# Designing a minibinder against a VOC family protein

The target is a VOC family protein from the Bacteroidota/Chlorobiota group.

Target sequence: MAKVVHFEIPAEDPKRAVEFFSTVFGWKFNRWGENNDYYLTESGPKEEPGIEGAIMKWNHPDQPIVNTIQVEDIESTLKLIEENGGEIVVPLQTIPGVGKHCYFKDPSGFLHGAMEPEME

Starting binder: GLGPNEIYANVDVYQRDPETGEEREVAAFVVRIPRSDLDAEHLLDDIAEQAGNNPHAQMAIESLREFKPENLRVELTELSERQADYWRGQ

Here is the predicted structure of the unmutated complex.
């Protein structure tokens, strides 16, 4: 069964957003890479409920918060999305060491992510 | 926003096996680049030096540093107007 495994919070100023969530909710972050405005959450023990996510530099000011659904076969999922009234708005991206990712709109017009992790 | 000579383009990166010649796609991402860079042979290095606000492209580029450059082939395709709408903030 596919589940939401990641969330992305876009921000004009990711460092300012990191400070907010750190101060208010005690969130901890690790920056992905040296020159990337993508800050991954660092949660407590995996036995505790919750999911990990990121705060990131937005691509544009209207970018919403996005939940990302992990799937077994992203290419088959893309076809099903389109066949069932969805729209692929950012085509499949491949990030080495991470996996494949796309953004899509559901039939109600809301933005989501879908991803297939890289094997091994 | 875009500068007067910039476009959004899809970048596909393939790794070639030096012994068999077989290729597999190892990265795919969208970038904002000057139009003049569509035909540059050293495109990946130029993209890597650009300041950008697309973290997924930055993640892919950083991860590509672990590959031998001589075994990589880069294809760049200008996005259609419909494809570019998301990146422009429609």
């Amino acid at each position: 069964m596919a589940k939401v495994v990641h969330f992305e919070i876009p921000a004009e100023d990711p460092k300012r957003a990191v400070e907010f969530f750190s101060t208010v909710f005690g969130w901890k972050f690790n920056r992905w890479g040296e020159n990337n405005d993508y800050y991954l959450t660092e949660s407590g023990p995996k036995e505790e409920p919750g999911i990990e996510g990121a705060i990131m530099k937005w691509n544009h000011p209207d970018q919403p918060i996005v939940n990302t659904i992990q799937v077994e076969d992203i290419e088959s999922t893309l076809k099903l999305i389109e066949e069932n009234g969805g729209e692929i708005v950012v085509p499949l991206q491949t990030i080495p060491g991470v996996g494949k990712h796309c953004y899509f709109k559901d039939p109600s017009g809301f933005l989501h992510g879908a991803m297939e992790p890289e094997m091994e | 926003g875009l500068g007067p000579n910039e476009i959004y383009a899809n970048v596909d990166v393939y790794q070639r096996d030096p012994e068999t010649g077989e290729e597999r796609e190892v990265a795919a991402f969208v970038v904002r680049i000057p139009r003049s860079d569509l035909d540059a042979e050293h495109l990946l290095d130029d993209i890597a030096e650009q300041a950008g606000n697309n973290p997924h492209a930055q993640m892919a580029i950083e991860s590509l540093r672990e590959f031998k450059p001589e075994n990589l082939r880069v294809e760049l395709t200008e996005l259609s107007e419909r494809q570019a709408d998301y990146w422009r903030g429609q």

All structures and binding outcomes here are a computer model's predictions, not measurements.

## The strand pairing and flanking helices

Problem: Binder A28 lies against target Q93 and T94, sharing a backbone hydrogen bond with T94, while loop residue N54 grazes target N59. What does A28->S + N54->F do?

Solution: The modelled interaction gets weaker. S28 adds a hydrogen bond to the target's L92 backbone, but binder H56 loses its bond to target Q93, possibly a poor trade.

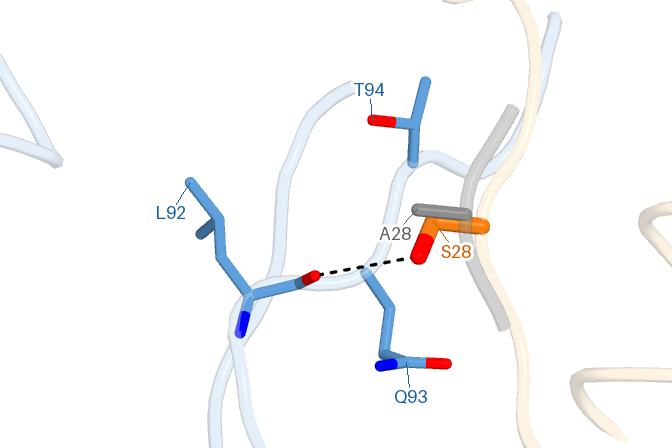
A28->S beside target L92, Q93 and T94, with the old side chain gray, the new one orange and target residues blue. In every panel, a dashed line is a polar contact in that particular model; the text follows the consensus of the predictions, so the two can differ.

Problem: In binder helix 2, S63 hydrogen-bonds to the target's P96 backbone; in helix 3, W87 touches target N59 and V90. How does S63->A + W87->Y fare?

Solution: The modelled interaction strengthens, and this mutant becomes the parent sequence, the base for further edits. A63 and Y87 still touch target P96 and V90 respectively, while binder Q83 and Y86 gain contacts with target P91 and Y103. Smaller side chains may let the helices settle better.

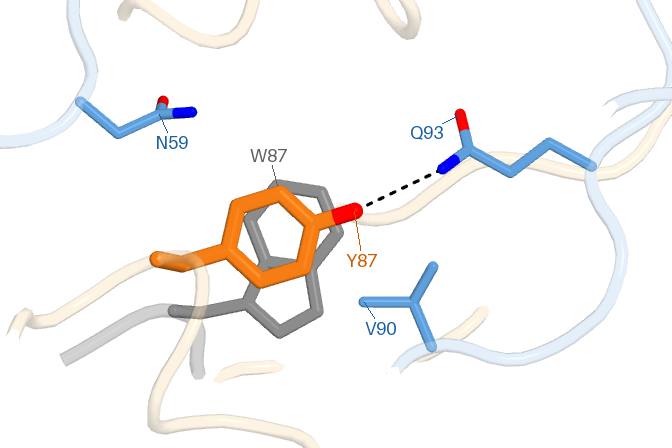
W87->Y beside target N59, V90 and Q93.

Problem: Binder A27, in strand 2, and L64, in helix 2, both touch target P96. What follows from A27->S + L64->Q?

Solution: A far weaker modelled interaction results, with no reliable placement of the binder. Polar replacements probably suit the nonpolar proline ring poorly.

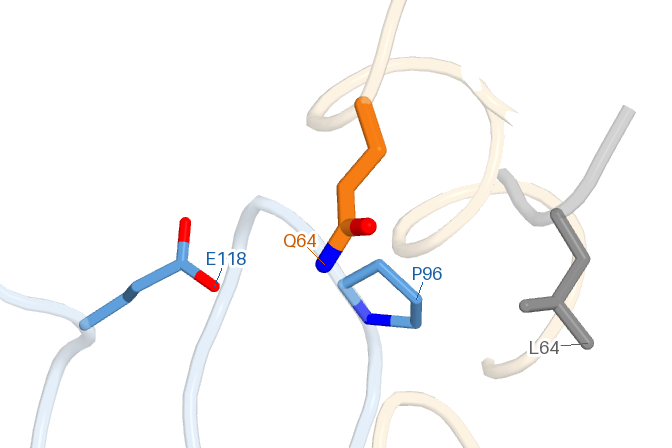
L64->Q overlaid on the parent's pose, near target P96 and E118.

Problem: Binder A63 touches target P96. Binder Y86 rests against target V90, Y103 and L111 and hydrogen-bonds to H60 and Q63. What about A63->W + Y86->M?

Solution: The modelled interaction weakens greatly, and the binder's position becomes uncertain. Crowding at 63 or removal of the well-packed ring at 86 could be responsible.

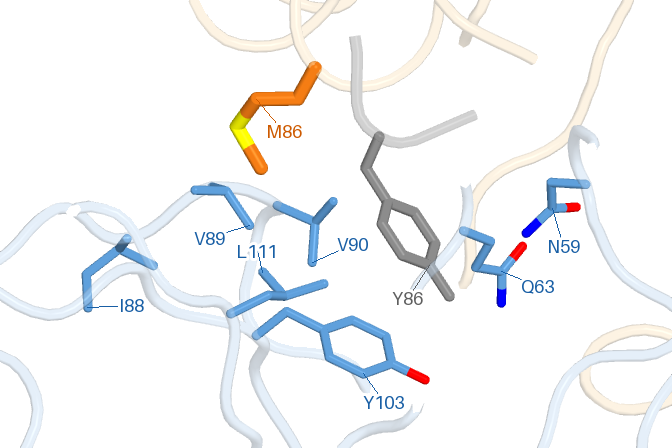
Y86->M overlaid on the parent's pose, among target Q63, V90, Y103 and L111.

Problem: In binder helix 2, Q58 touches target N36 and hydrogen-bonds to the D37 backbone, while F67 meets target P96. What does Q58->N + F67->Q do?

Solution: The modelled interaction gets stronger, so both edits join the parent sequence. N58 has no lasting target contact and Q67 only brushes P96, but binder V30 gains target P91, and binder H56 gains packing against target Q93 and I95. Releasing peripheral contacts may help the centre fit.

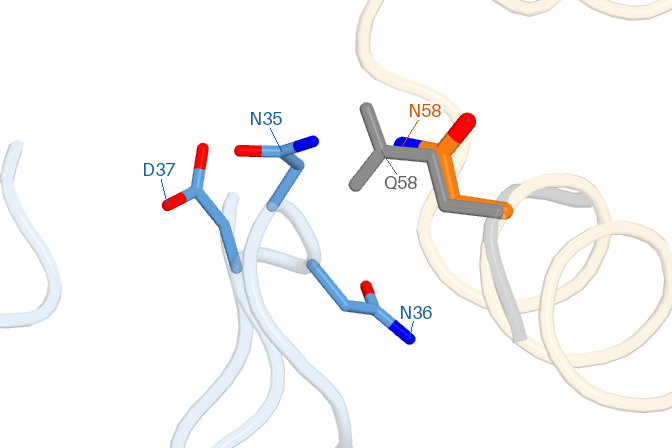
Q58->N beside target N35, N36 and D37.

Problem: Binder A63 and Q83 rest on target P96 and P91 respectively. How does A63->F + Q83->W compare?

Solution: This mutant's modelled interaction is much weaker. Both proline contacts persist, and W83 reaches target V89 and the I88 backbone. However, binder N10 and V30 leave P91, and binder E25 loses its hydrogen bond to target T94, suggesting that the added bulk displaces the binder's strands.

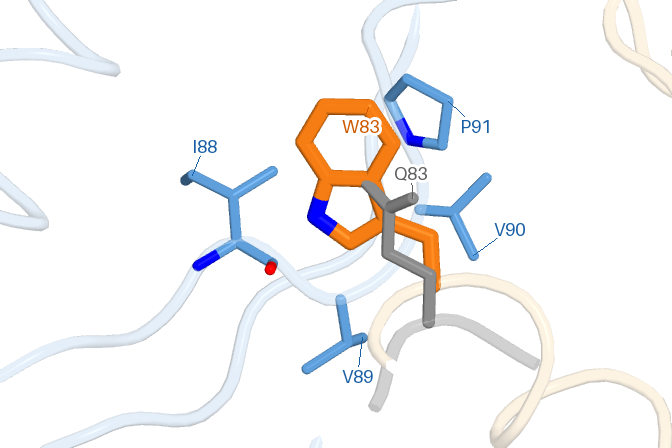
Q83->W beside target I88, V89, V90 and P91.

## The strands and the rim

Problem: Binder A28 pairs with target T94, and E62 in helix 2 touches target G33. What comes of A28->S + E62->D?

Solution: The modelled interaction weakens. The backbone pairing survives, but the shorter D62 only skims the target's W32–E34 loop, and binder H56 loses target Q93. Either loss might matter.

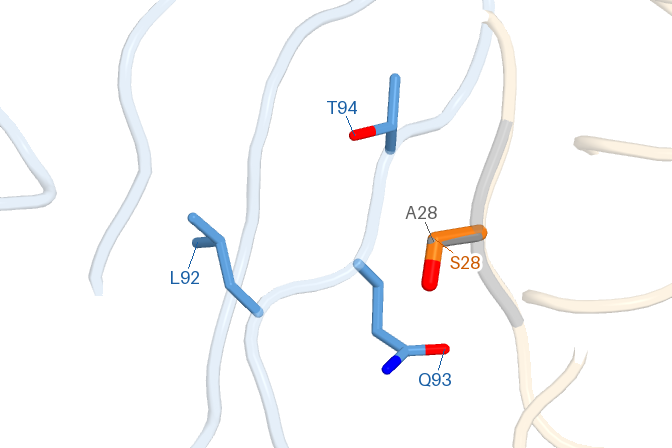
A28->S with target L92, Q93 and T94.

Problem: Binder A28 sits against target Q93 and T94, while loop residue G89 grazes target H60 and D62. What about A28->S + G89->R?

Solution: The result is a weaker modelled interaction. R89 contacts target H60 but approaches target K105, which may repel its positive charge. Binder H56 again loses target Q93.

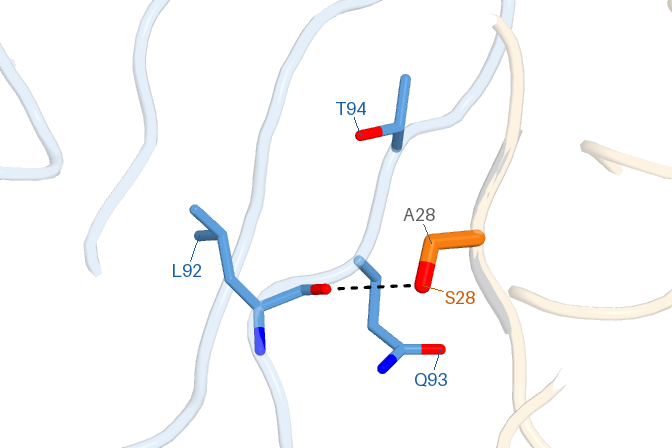
A28->S facing target L92, Q93 and T94.

Problem: Binder E62 meets target G33, and G89 lies near target H60. What happens with E62->D + G89->R?

Solution: Here too the modelled interaction gets weaker. D62 makes only glancing contacts, while R89 lies against target H60 and P61. Shortening 62 may cost loop contact, and replacing glycine may restrict the backbone.

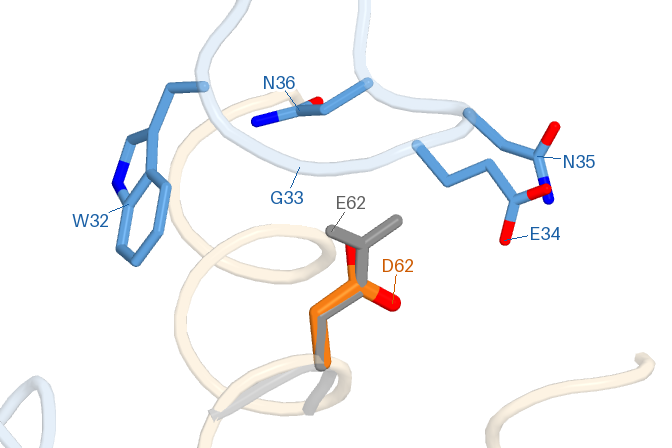
E62->D beside the target loop from W32 to N36.

Problem: Binder N10, in strand 1, touches target P91, and A28 pairs with target T94. How does N10->L + A28->S fare?

Solution: It weakens the modelled interaction. L10 keeps target P91 and S28 bonds to the target's L92 backbone, but binder E25 and V30 lose target T94 and P91 respectively. The strand may shift unfavorably.

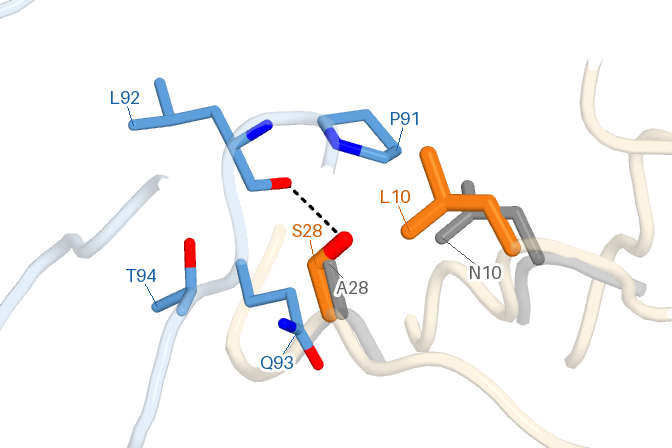
N10->L + A28->S beside target P91 through T94.

Problem: Binder N10 and L64 contact target P91 and P96 respectively. What does N10->Q + L64->Y do?

Solution: The modelled interaction loses strength. Q10 adds hydrogen bonds to target Q93 and the L92 backbone, but Y64 finds no consistent partner. Leucine may fit against P96 better than either tyrosine or glutamine.

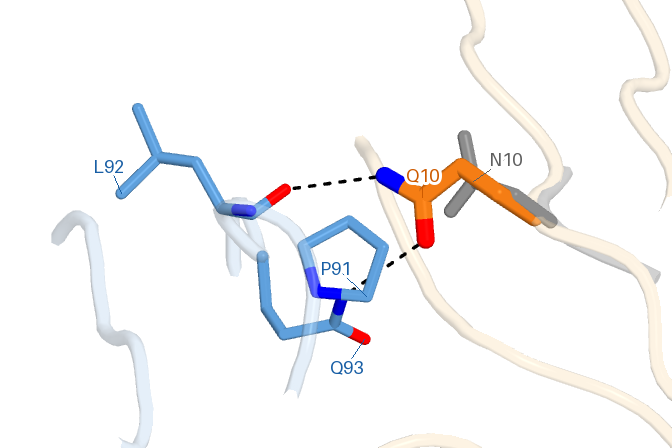
N10->Q beside target P91, L92 and Q93.

## The helix faces

Problem: Binder E25, in strand 2, hydrogen-bonds to target T94; P55, in helix 2, touches target M56 and K57. What follows from E25->F + P55->F?

Solution: The modelled interaction becomes far weaker. F25 touches T94 without the hydrogen bond, and F55 turns to target W32 and Y38. Binder A28 loses its packing against target Q93 and T94, so the rings may unseat the strand.

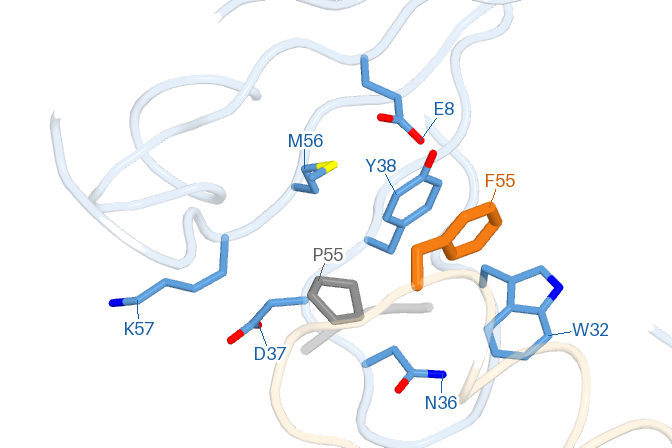
P55->F among target W32, Y38, M56 and K57.

Problem: Binder L79, in a loop, and Q83, in helix 3, share target P91. How does L79->V + Q83->K compare?

Solution: A large weakening of the modelled interaction follows. Both new residues still touch P91, so their own contacts do not explain it. Elsewhere, binder N10 loses target P91, and binder E25 and A28 lose contacts with target T94.

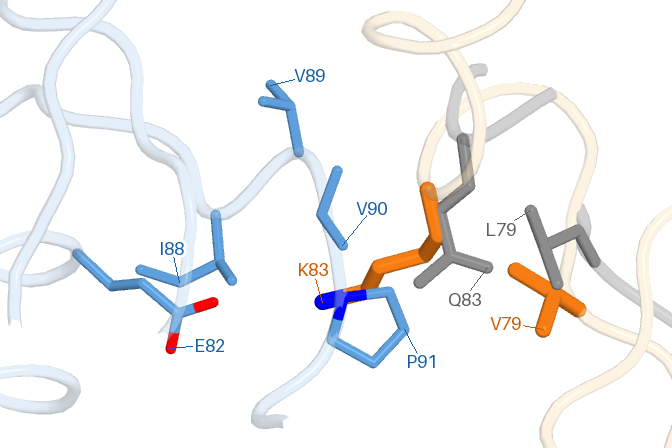
L79->V + Q83->K near target V89, V90 and P91.

Problem: Binder M59, in helix 2, nestles among target W32, Y38 and I95, while Y87 covers target V90. What about M59->N + Y87->T?

Solution: The modelled interaction is far weaker, and no convincing complex emerges. Short polar side chains probably cannot cover these hydrophobic patches.

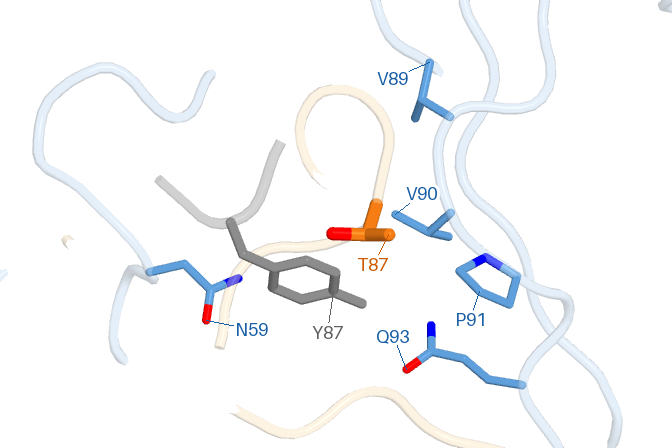
Y87->T overlaid on the parent's pose, near target N59, V90 and Q93.

Problem: Binder H56 hydrogen-bonds to target E8 and Q93 and touches I95, H101 and Y103; binder A63 meets target P96. What does H56->F + A63->W do?

Solution: The modelled interaction gets weaker. F56 keeps the packing and adds target W32, but cannot make histidine's hydrogen bonds, a likely cost. W63 still touches target P96, so tryptophan there does not always prevent docking.

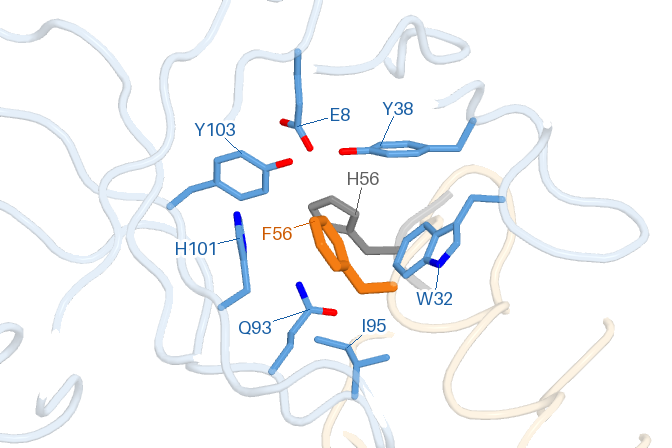
H56->F among target E8, W32, Q93, I95, H101 and Y103.

Problem: Binder A60, in helix 2, touches target I95, and R88, in helix 3, brushes target H60. What comes of A60->L + R88->N?

Solution: The modelled interaction weakens sharply, leaving no dependable arrangement. Leucine may be too large beside target I95, though the edits' effects cannot be separated.

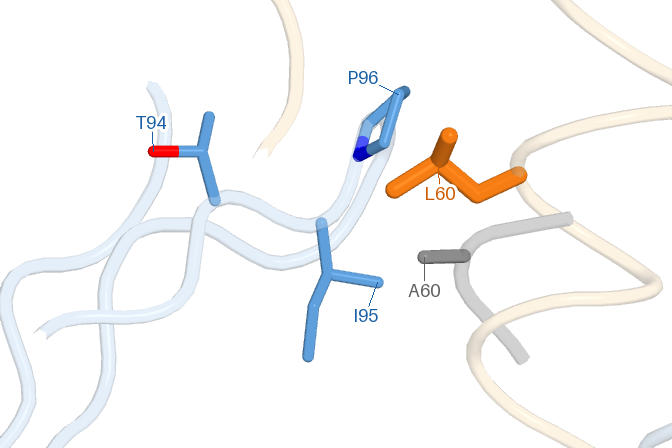
A60->L beside target T94, I95 and P96.

Problem: Binder R82, in helix 3, forms a salt bridge with target E87 near target K105; binder Y87 rests on target V90. How does R82->S + Y87->D fare?

Solution: The modelled interaction is much weaker, and the binder cannot be placed with confidence. Serine cannot form the salt bridge, and aspartate brings charge to a nonpolar contact; both may hurt.

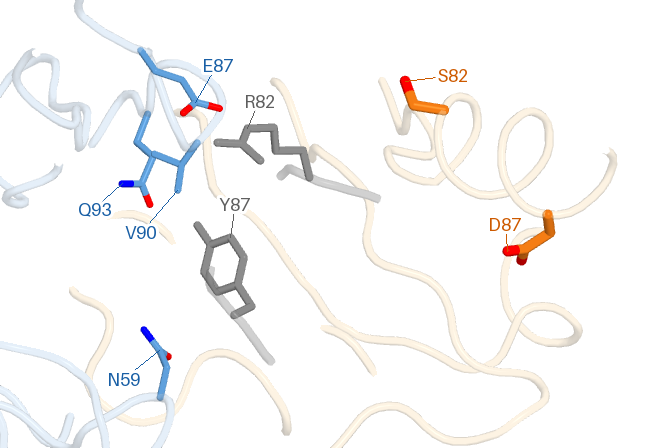
R82->S + Y87->D overlaid on the parent's pose, near target E87 and V90.

## The whole interface

The best design carries Q58->N + S63->A + F67->Q + W87->Y. Its modelled interaction is stronger than the starting binder's, and its interface is predicted with moderate confidence.

Final binder: GLGPNEIYANVDVYQRDPETGEEREVAAFVVRIPRSDLDAEHLLDDIAEQAGNNPHANMAIEALREQKPENLRVELTELSERQADYYRGQ

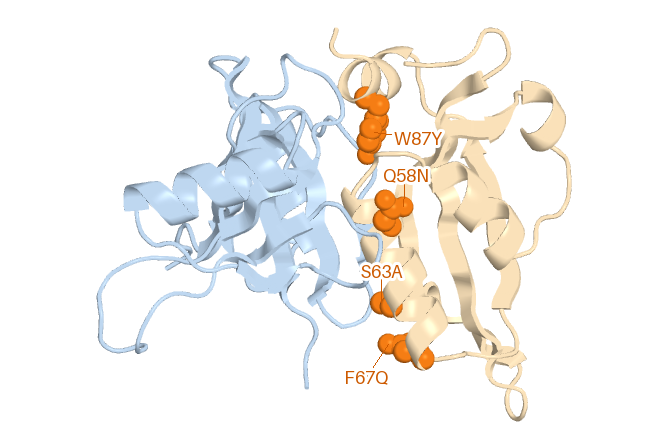
The final complex, with the target pale blue, the binder pale orange and side chains that differ from the start as orange spheres.

Because the edits come in pairs, preferences at single positions are inferences. At the centre, the predictions favor alanine at binder 28, pairing with target T94, and a hydrogen-bonding histidine at 56, facing target E8 and Q93. Binder E25 supplies another hydrogen bond to T94.

Around target I95 and P96, they favor closely fitting nonpolar side chains: alanine at binder 27, 60 and 63, leucine at 64, and methionine at 59, which also reaches target W32 and Y38. Binder 58 and 67 can be polar and make little contact. In helix 3, they favor tyrosines at 86 and 87 over target V90 and arginine at 82 opposite target E87, with binder L79 and Q83 against target P91.

The predictions argue against bulk at binder 55, 60 or 63, serine at 28, shortening E62, and small polar residues at 59 or 87. An extra hydrogen bond appears to be worth little if the existing contacts along target P91–P96 loosen in exchange.